# Mutating a minibinder against an aryl-sulfate sulfotransferase

The target was an aryl-sulfate sulfotransferase from a Rhodospirillaceae bacterium, possibly a single domain of it.

Target sequence: MPGKEDELLRRSFRIAGHQTSLSMERAFWDEFRTLAQADGRSMTDLIAEIDTQRTAGLSRAVRVYILKRLQTAARCQGEAP

Starting binder: SIEELEKDWKKLIKLFKLYRKNKKWAAAGGGASEAIKIQHDFQQLLDKLLSNPNFAEFLDELDEEEEEEEEEKKKKKN

In silico complex, binder last:
């Protein structure tokens, strides 16, 4: 069994009438929730947008989205004048 | 190499968890220089992984394990 550090958690969402599941590590779920709250959007809304734009699997697309948001924030310090 | 990516991925997850914990500690007034070091290590590894062309393929392999479970359920319906 995987350890707590890399435990995959599966969550299901209903998007456009379809049941959609995705699995991510707990830390990614927590960060995704934080990003959604900062944007004033629901996680379902954000996943639906990513789902329409993806070119690969949904879990990959969401993980990459989170990682790129973190990368961009660090480069820009998240503060523009 | 997939093996190197798997090692780096596990390390990234550990650093990400430490990064999140240290944000709480820094907010409470603790360990500011530790938080900076962890953030730098996390950023360096994140840049490395996102720059690796095999990273996307590695994530697809993780998704295949979960999707294979779902596909087996669909095949049972057929």

All structures and binding effects here are computed estimates, which only experiments could confirm.

## The target helix bearing Leu67 and Leu70

Trial 1 introduced Phe16Asn, Phe42Asn and Leu62Ala into the starting binder, the first template, and was expected to hurt binding badly. No reliable complex emerged. Binder Phe16 had rested against target Ala27, Phe28, Glu31 and Leu70, and Phe42 against Leu70, while Leu62 only grazed target Arg63. Small, polar asparagines probably made poor covers for this largely hydrophobic surface.

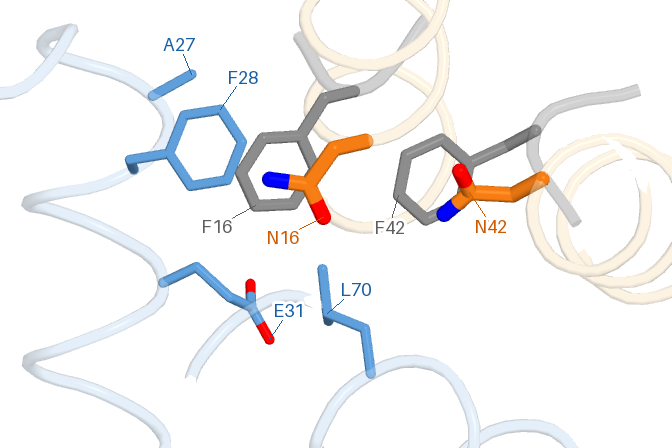
Phe16Asn and Phe42Asn beside target Ala27, Phe28, Glu31 and Leu70, with old side chains gray, new ones orange and target residues blue. Here and below, any dashes link polar atoms that lie close in one sampled model; the text follows the consensus of the predictions, so the two can differ.

In trial 2, Leu50Gln with Glu69Lys scored below the template. Binder Leu50 had packed against target Leu67 and Gln71, whereas glutamine merely brushed Lys68 and Gln71. Binder Leu46 also lost target Leu70, and binder Phe55 lost Leu67. Position 69 had no lasting contact in either form, so a loosened hydrophobic cluster seemed the likelier cause.

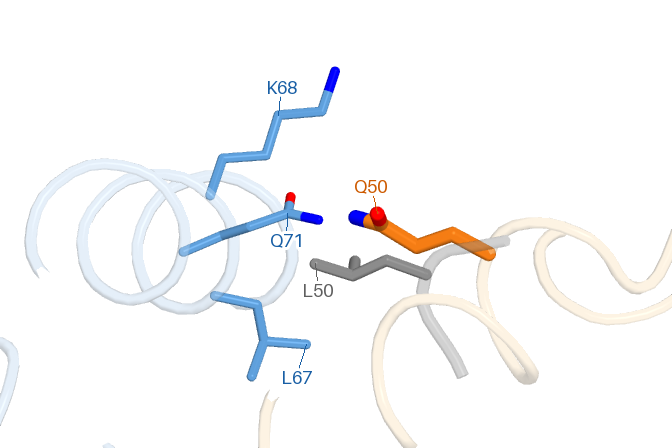
Leu50Gln with target Leu67, Lys68 and Gln71.

Trial 3 combined Asn22Ala, Leu46Met and Ala56Gly, which together were expected to enhance affinity. Methionine kept the leucine's contacts with target Leu67, Leu70 and Gln71, and position 22 stayed off the interface. Where Ala56 had grazed target Arg60, glycine formed a backbone hydrogen bond to it, perhaps by allowing a closer approach. Binder Ile13 reached target Glu5, and binder Lys23 gained a salt bridge to Glu31, although binder Arg20 lost its bridge to Asp30. This variant became the template.

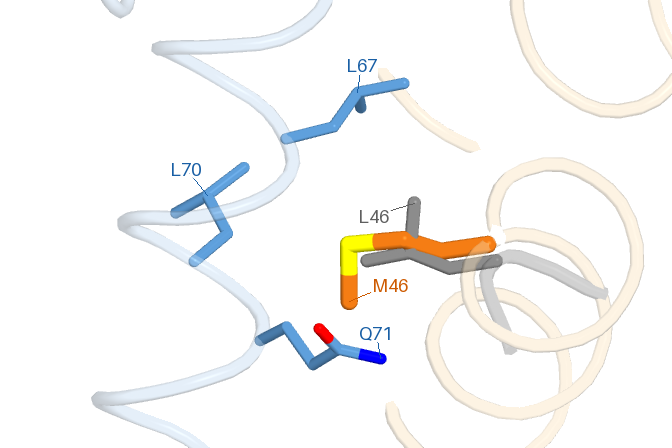
Leu46Met with target Leu67, Leu70 and Gln71.

Tyr19Phe, Gln43Met and Phe55Ala, in trial 4, scored far below the template. Methionine added target Gln71 to the glutamine's contact with Ala74, but Phe19 hardly reached target Leu70, against which the tyrosine had packed, and Ala55 lost Leu67 altogether. Binder Leu50 also slipped off target Gln71. Thinner cover over the two target leucines may have outweighed the new contact.

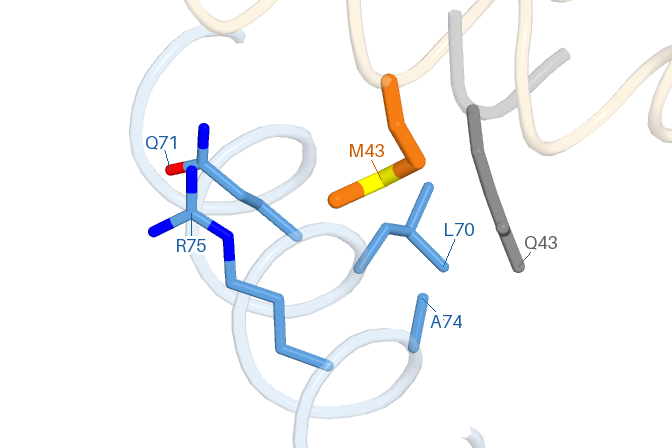
Gln43Met with target Leu70, Gln71, Ala74 and Arg75.

## Target Phe28, Arg10 and the adjoining surfaces

Trial 5 made Trp9Phe, Gln39His and Glu70Phe, and the set was expected to help. The smaller ring at position 9 kept target Glu25 and Phe28 but gave up Arg63, and binder Ile13 gained Phe28. Position 39 made no stable contact either way. Phe70 still lay against target Arg10, as suits an aromatic ring beside a guanidinium group. The glutamate's salt bridge was gone, but binder Glu66 and Glu67 now paired with Arg10, which may have compensated. All three mutations entered the template.

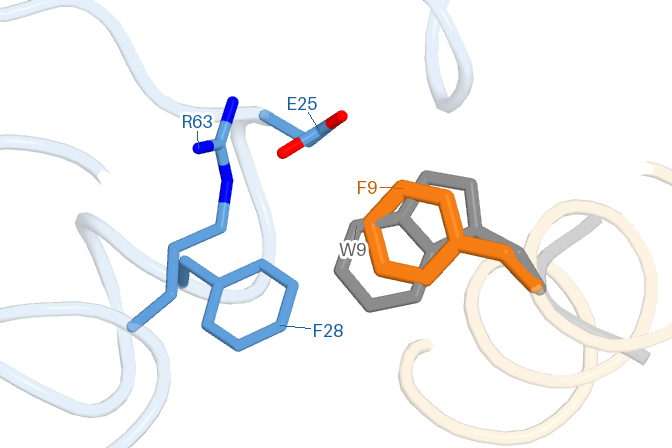
Trp9Phe with target Glu25, Phe28 and Arg63.

With Phe42Met, Glu57Gln and Glu67Asn, trial 6 was expected to reduce affinity. Methionine only skimmed target Leu70, where the ring had packed. Gln57 lost a marginal contact with target Arg60, and neutral Asn67 could not keep the salt bridge to Arg10. Binder Leu12 also left target Leu67. New contacts from binder Ile13 and His39 apparently did not offset these losses.

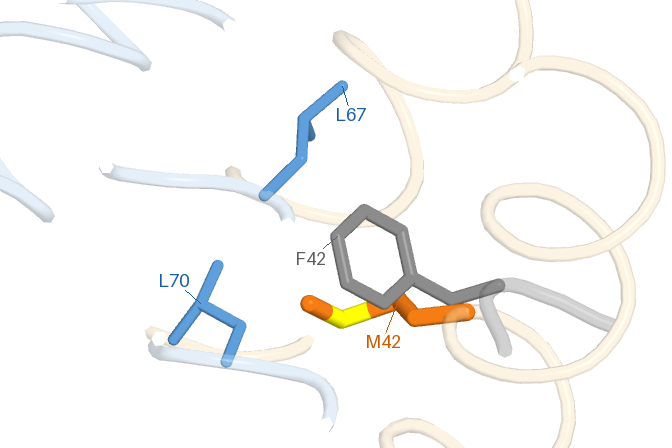
Phe42Met with target Leu67 and Leu70.

Trial 7 tested Ile13Leu, Arg20Phe and Glu66Leu, and scored well below the template. Leu13 kept target Glu25 and Phe28, trading Glu5 for Asp6. Phe20 lay against target Asp30 and Glu31 without the arginine's salt bridge to Glu31 or hydrogen bond to Thr34. Leu66 retained target Leu8 but lost the bridge to Arg10 and the hydrogen bond to Ser23. Putting hydrophobic groups opposite charged partners was the probable cost.

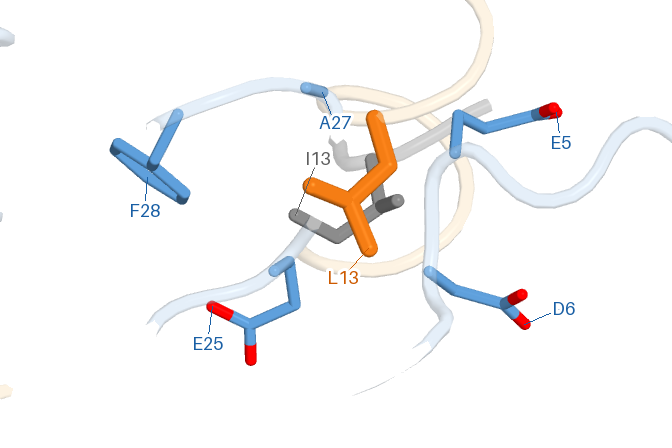
Ile13Leu with target Glu5, Asp6, Glu25, Ala27 and Phe28.

The mutations of trial 8, Ile13Gln, Tyr19Val and Leu59Gln, were expected to hurt severely, and the binder could not be placed with confidence. In the template, Ile13 had packed against target Glu5, Glu25 and Phe28, Tyr19 against Leu70, and Leu59 against Arg60 and Arg63. Charged residues have hydrocarbon stems that can support such packing, and the polar or shorter replacements may have served these surfaces less well.

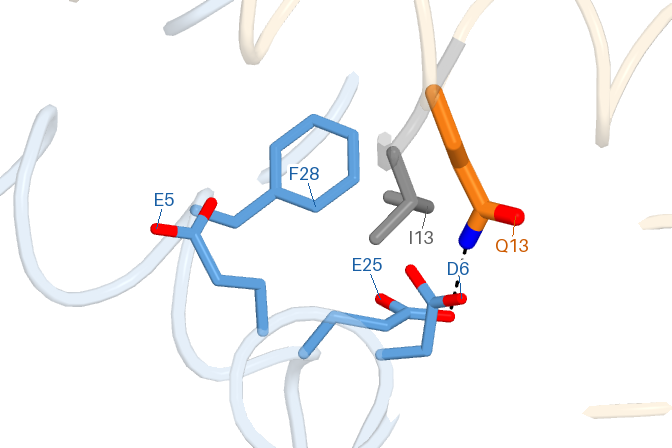
Ile13Gln with target Glu5, Asp6, Glu25 and Phe28.

Trial 9, with Leu12Trp, Phe42Pro and Phe70Tyr, scored far below the template and gave no trustworthy complex. The original side chains had met target Leu67, Leu70 and Arg10, respectively. Tryptophan may have crowded the interface, and proline, lacking a backbone amide hydrogen, may have disrupted the binder's second helix. The added hydroxyl at position 70 could not be judged separately.

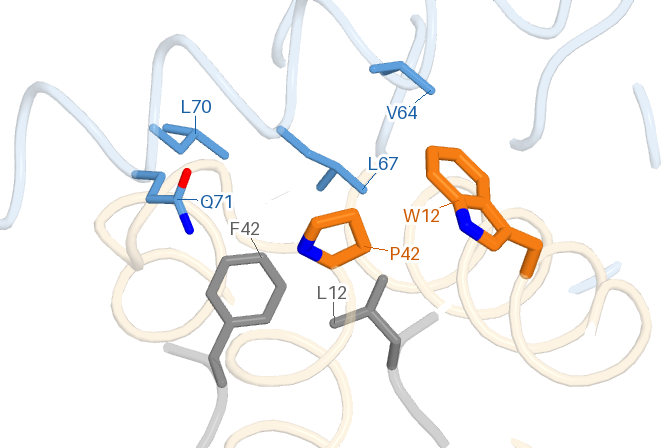
Leu12Trp and Phe42Pro, with the variant laid onto the earlier design's pose, beside target Val64, Leu67, Leu70 and Gln71.

## The target patch from Ala27 to Thr34

Trial 10 paired Phe16Leu with Lys23Arg and scored above the template. Leucine kept target Ala27 and Phe28 while releasing Glu31 and Leu70, and arginine preserved the lysine's salt bridge to Glu31. Binder Lys17 gained a bridge to target Glu5 and binder Glu66 packed against Ser23, though binder Ile13 lost Phe28. A smaller hydrophobic side chain may have let the helix settle differently, but neither mutation was tested alone. Both were carried forward.

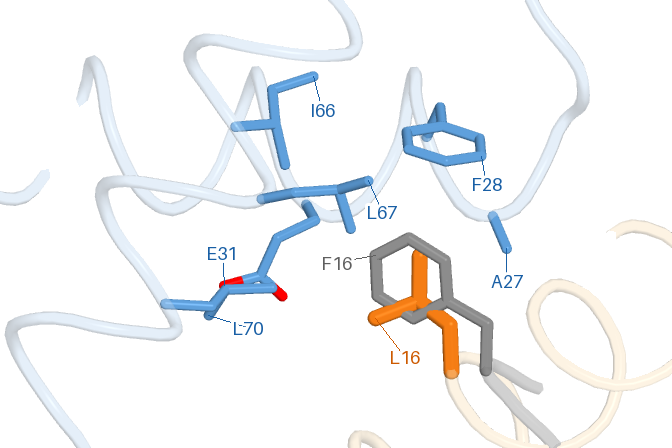
Phe16Leu with target Ala27, Phe28, Glu31, Ile66, Leu67 and Leu70.

Phe9Asn, Leu16Thr and Asp60Asn made up trial 11, which was expected to reduce affinity sharply. The binding arrangement became too uncertain to read. Phe9 and Leu16 had both covered target Phe28, and binder Asp60 had formed a salt bridge with target Arg60. The outcome was consistent with position 16 accepting leucine or phenylalanine but not small polar residues, although the other mutations could also have been responsible.

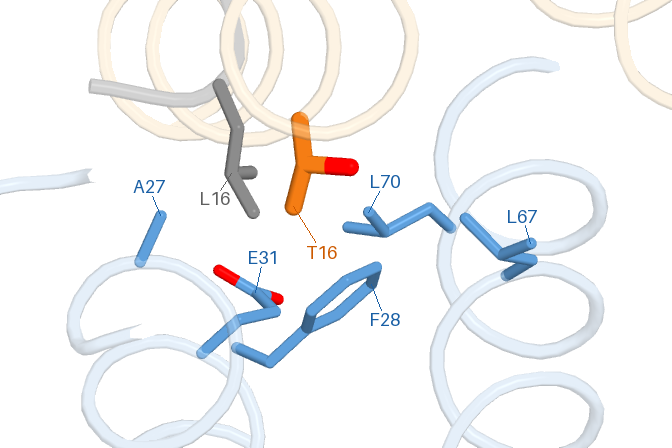
Leu16Thr with target Ala27, Phe28, Glu31, Leu67 and Leu70.

In trial 12, Tyr19Val, Arg20Phe and Leu50Val were expected to hurt considerably. Valine lost the tyrosine's now faint contact with target Leu70. Phe20 kept only target Asp30, giving up the bonds to Glu31 and Thr34. Val50 fell short of target Leu67 and only grazed Lys68 and Gln71. Binder Glu66 also left target Arg10 and Ser23 and sat near the like-charged Glu25, suggesting a shift extending beyond the mutated sites.

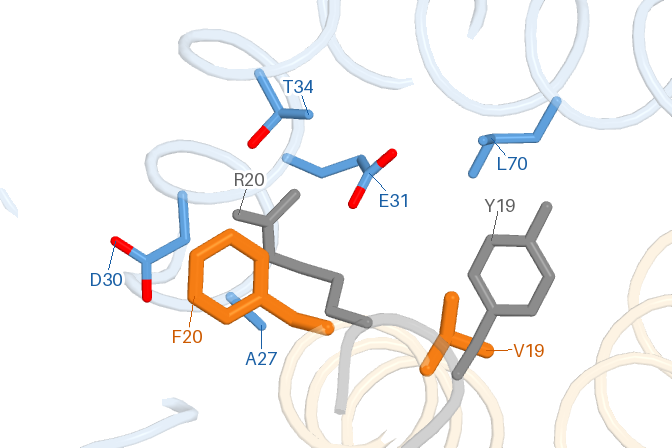
Arg20Phe and Tyr19Val with target Ala27, Asp30, Glu31, Thr34 and Leu70.

Trial 13 brought in Phe9Trp, Arg20Gln and Asp63Ala, and scored below the template. Tryptophan kept target Phe28 and exchanged Glu25 for Arg63. Gln20 hydrogen-bonded to target Glu31 and the backbone of Ala27, but had no charge for a salt bridge. Ala63 lost the aspartate's bridge to target Arg63, and binder Glu66 again lost its bonds to Arg10 and Ser23. New bonds elsewhere, including binder Lys17 to target Asp6, seemingly fell short of replacing these.

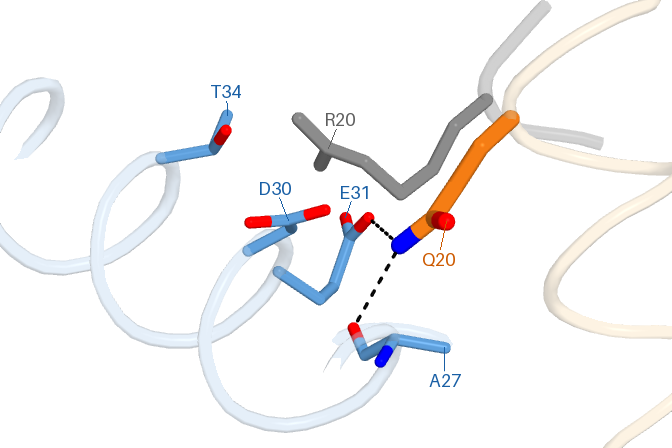
Arg20Gln with target Ala27, Asp30, Glu31 and Thr34.

## Target Arg60 and the charged rim

Gly56Thr and Leu62Lys, in trial 14, were expected to reduce affinity. Threonine packed against target Arg60 but lacked the glycine's backbone hydrogen bond. Lysine abandoned target Leu8, against which the leucine had packed, and just brushed Glu25. Binder Glu66 drifted from its bonds with target Arg10 and Ser23 toward Glu25. Leu62 may have helped hold this end of the third helix in place.

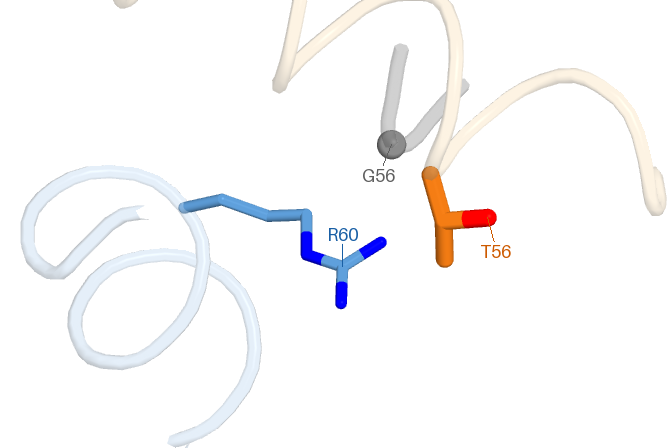
Gly56Thr with target Arg60.

Trial 15 carried Phe9Val, Lys14Glu and Arg23Ser, and scored a long way below the template. Valine no longer reached target Glu25 or Phe28, and serine lost the salt bridge to Glu31. Binder Lys14 had lightly touched target Glu5, whereas glutamate placed a negative charge near Asp6, a likely repulsion. Binder Glu66 lost its bonds to target Arg10 and Ser23 here too.

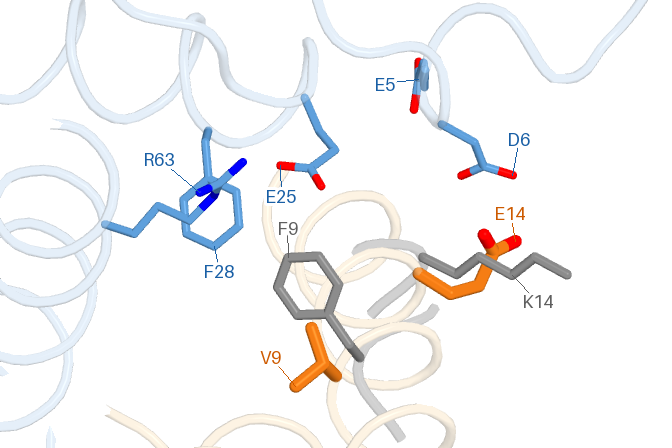
Phe9Val and Lys14Glu with target Glu5, Asp6, Glu25, Phe28 and Arg63.

For trial 16, Ile13Thr, Asp47Leu and Asp60Ile were expected to hurt greatly. Threonine kept target Glu25 and traded Glu5 for Phe28. Leu47 could not reproduce the aspartate's hydrogen bond to target Gln71, nor Ile60 the salt bridge to Arg60, and both made only glancing contact. The bridges from binder Lys17 to target Glu5 and binder Glu66 to target Arg10 also disappeared. Lost polar pairing offered the simplest explanation.

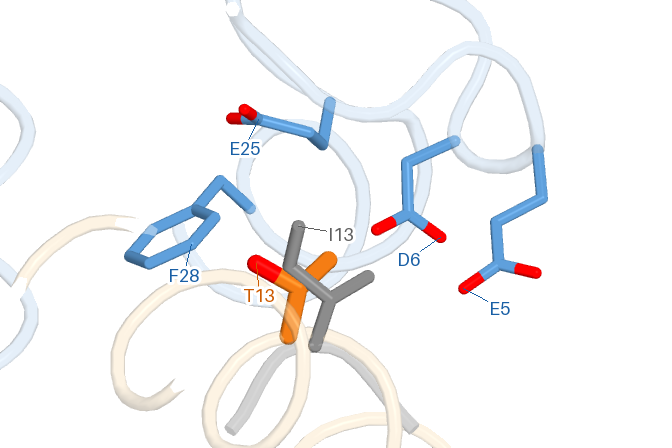
Ile13Thr with target Glu5, Asp6, Glu25 and Phe28.

Trial 17 joined Asp47Tyr with Glu66Asp and scored below the template. Tyrosine hardly met target Gln71, and the hydrogen bond was lost. The shorter Asp66 kept target Leu8, the salt bridge to Arg10 and the hydrogen bond to Ser23, losing only its packing against Ser23. Position 47 therefore looked the likelier source of the decline.

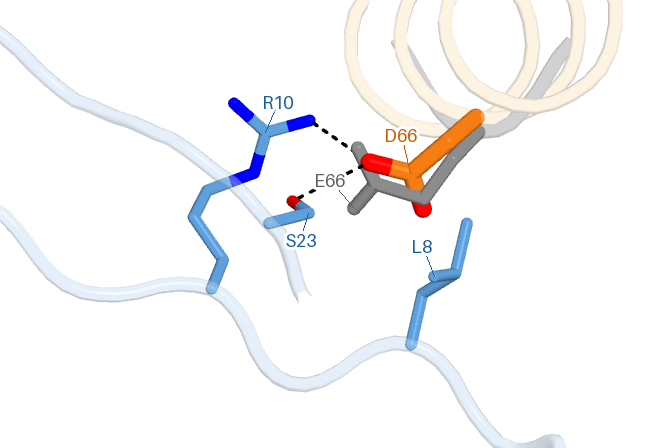
Glu66Asp with target Leu8, Arg10 and Ser23.

## The whole interface

The best design was the template from trial 10, carrying Trp9Phe, Phe16Leu, Asn22Ala, Lys23Arg, Gln39His, Leu46Met, Ala56Gly and Glu70Phe. It scored far above the starting binder, with a confidently predicted interface.

Final binder: SIEELEKDFKKLIKLLKLYRKARKWAAAGGGASEAIKIHHDFQQLMDKLLSNPNFGEFLDELDEEEEEEFEEKKKKKN

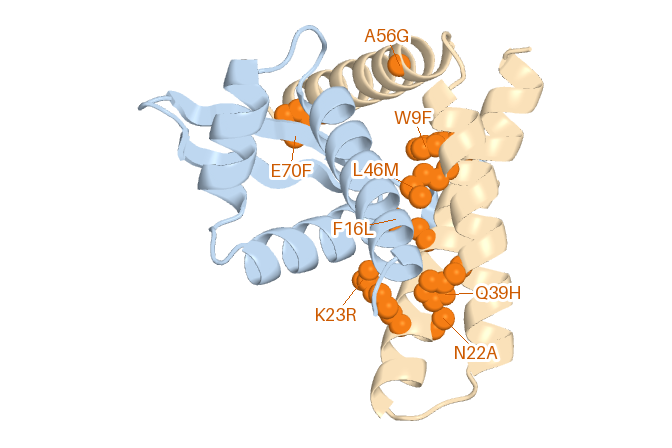
The final complex, with the target pale blue, the binder pale orange and side chains that differ from the start as orange spheres.

Because mutations came in groups, preferences at single positions remained inferences. The predictions favored hydrophobic cover in two places: binder Phe9 and Leu16 over target Phe28, with Ile13 alongside, and binder Leu12, Phe42, Met46, Leu50 and Phe55 over target Leu67 and Leu70. Binder Leu59 lay against target Arg60 and Arg63, Leu62 against Leu8, and Phe70 against Arg10.

Around these, the predictions favored complementary charges. Binder Lys17, Arg20 and Arg23 faced target Glu5 and Glu31, while binder Asp60, Asp63, Glu66 and Glu67 met target Arg60, Arg63 and Arg10. Binder Asp47 hydrogen-bonded to target Gln71, and the backbone of binder Gly56 to target Arg60.

They argued against small or polar replacements in the hydrophobic clusters, proline within a helix, an acid near target Asp6, and neutral or hydrophobic substitutes for the paired charges. Bulk alone was not favored, since the best design had smaller, still hydrophobic side chains at binder positions 9 and 16.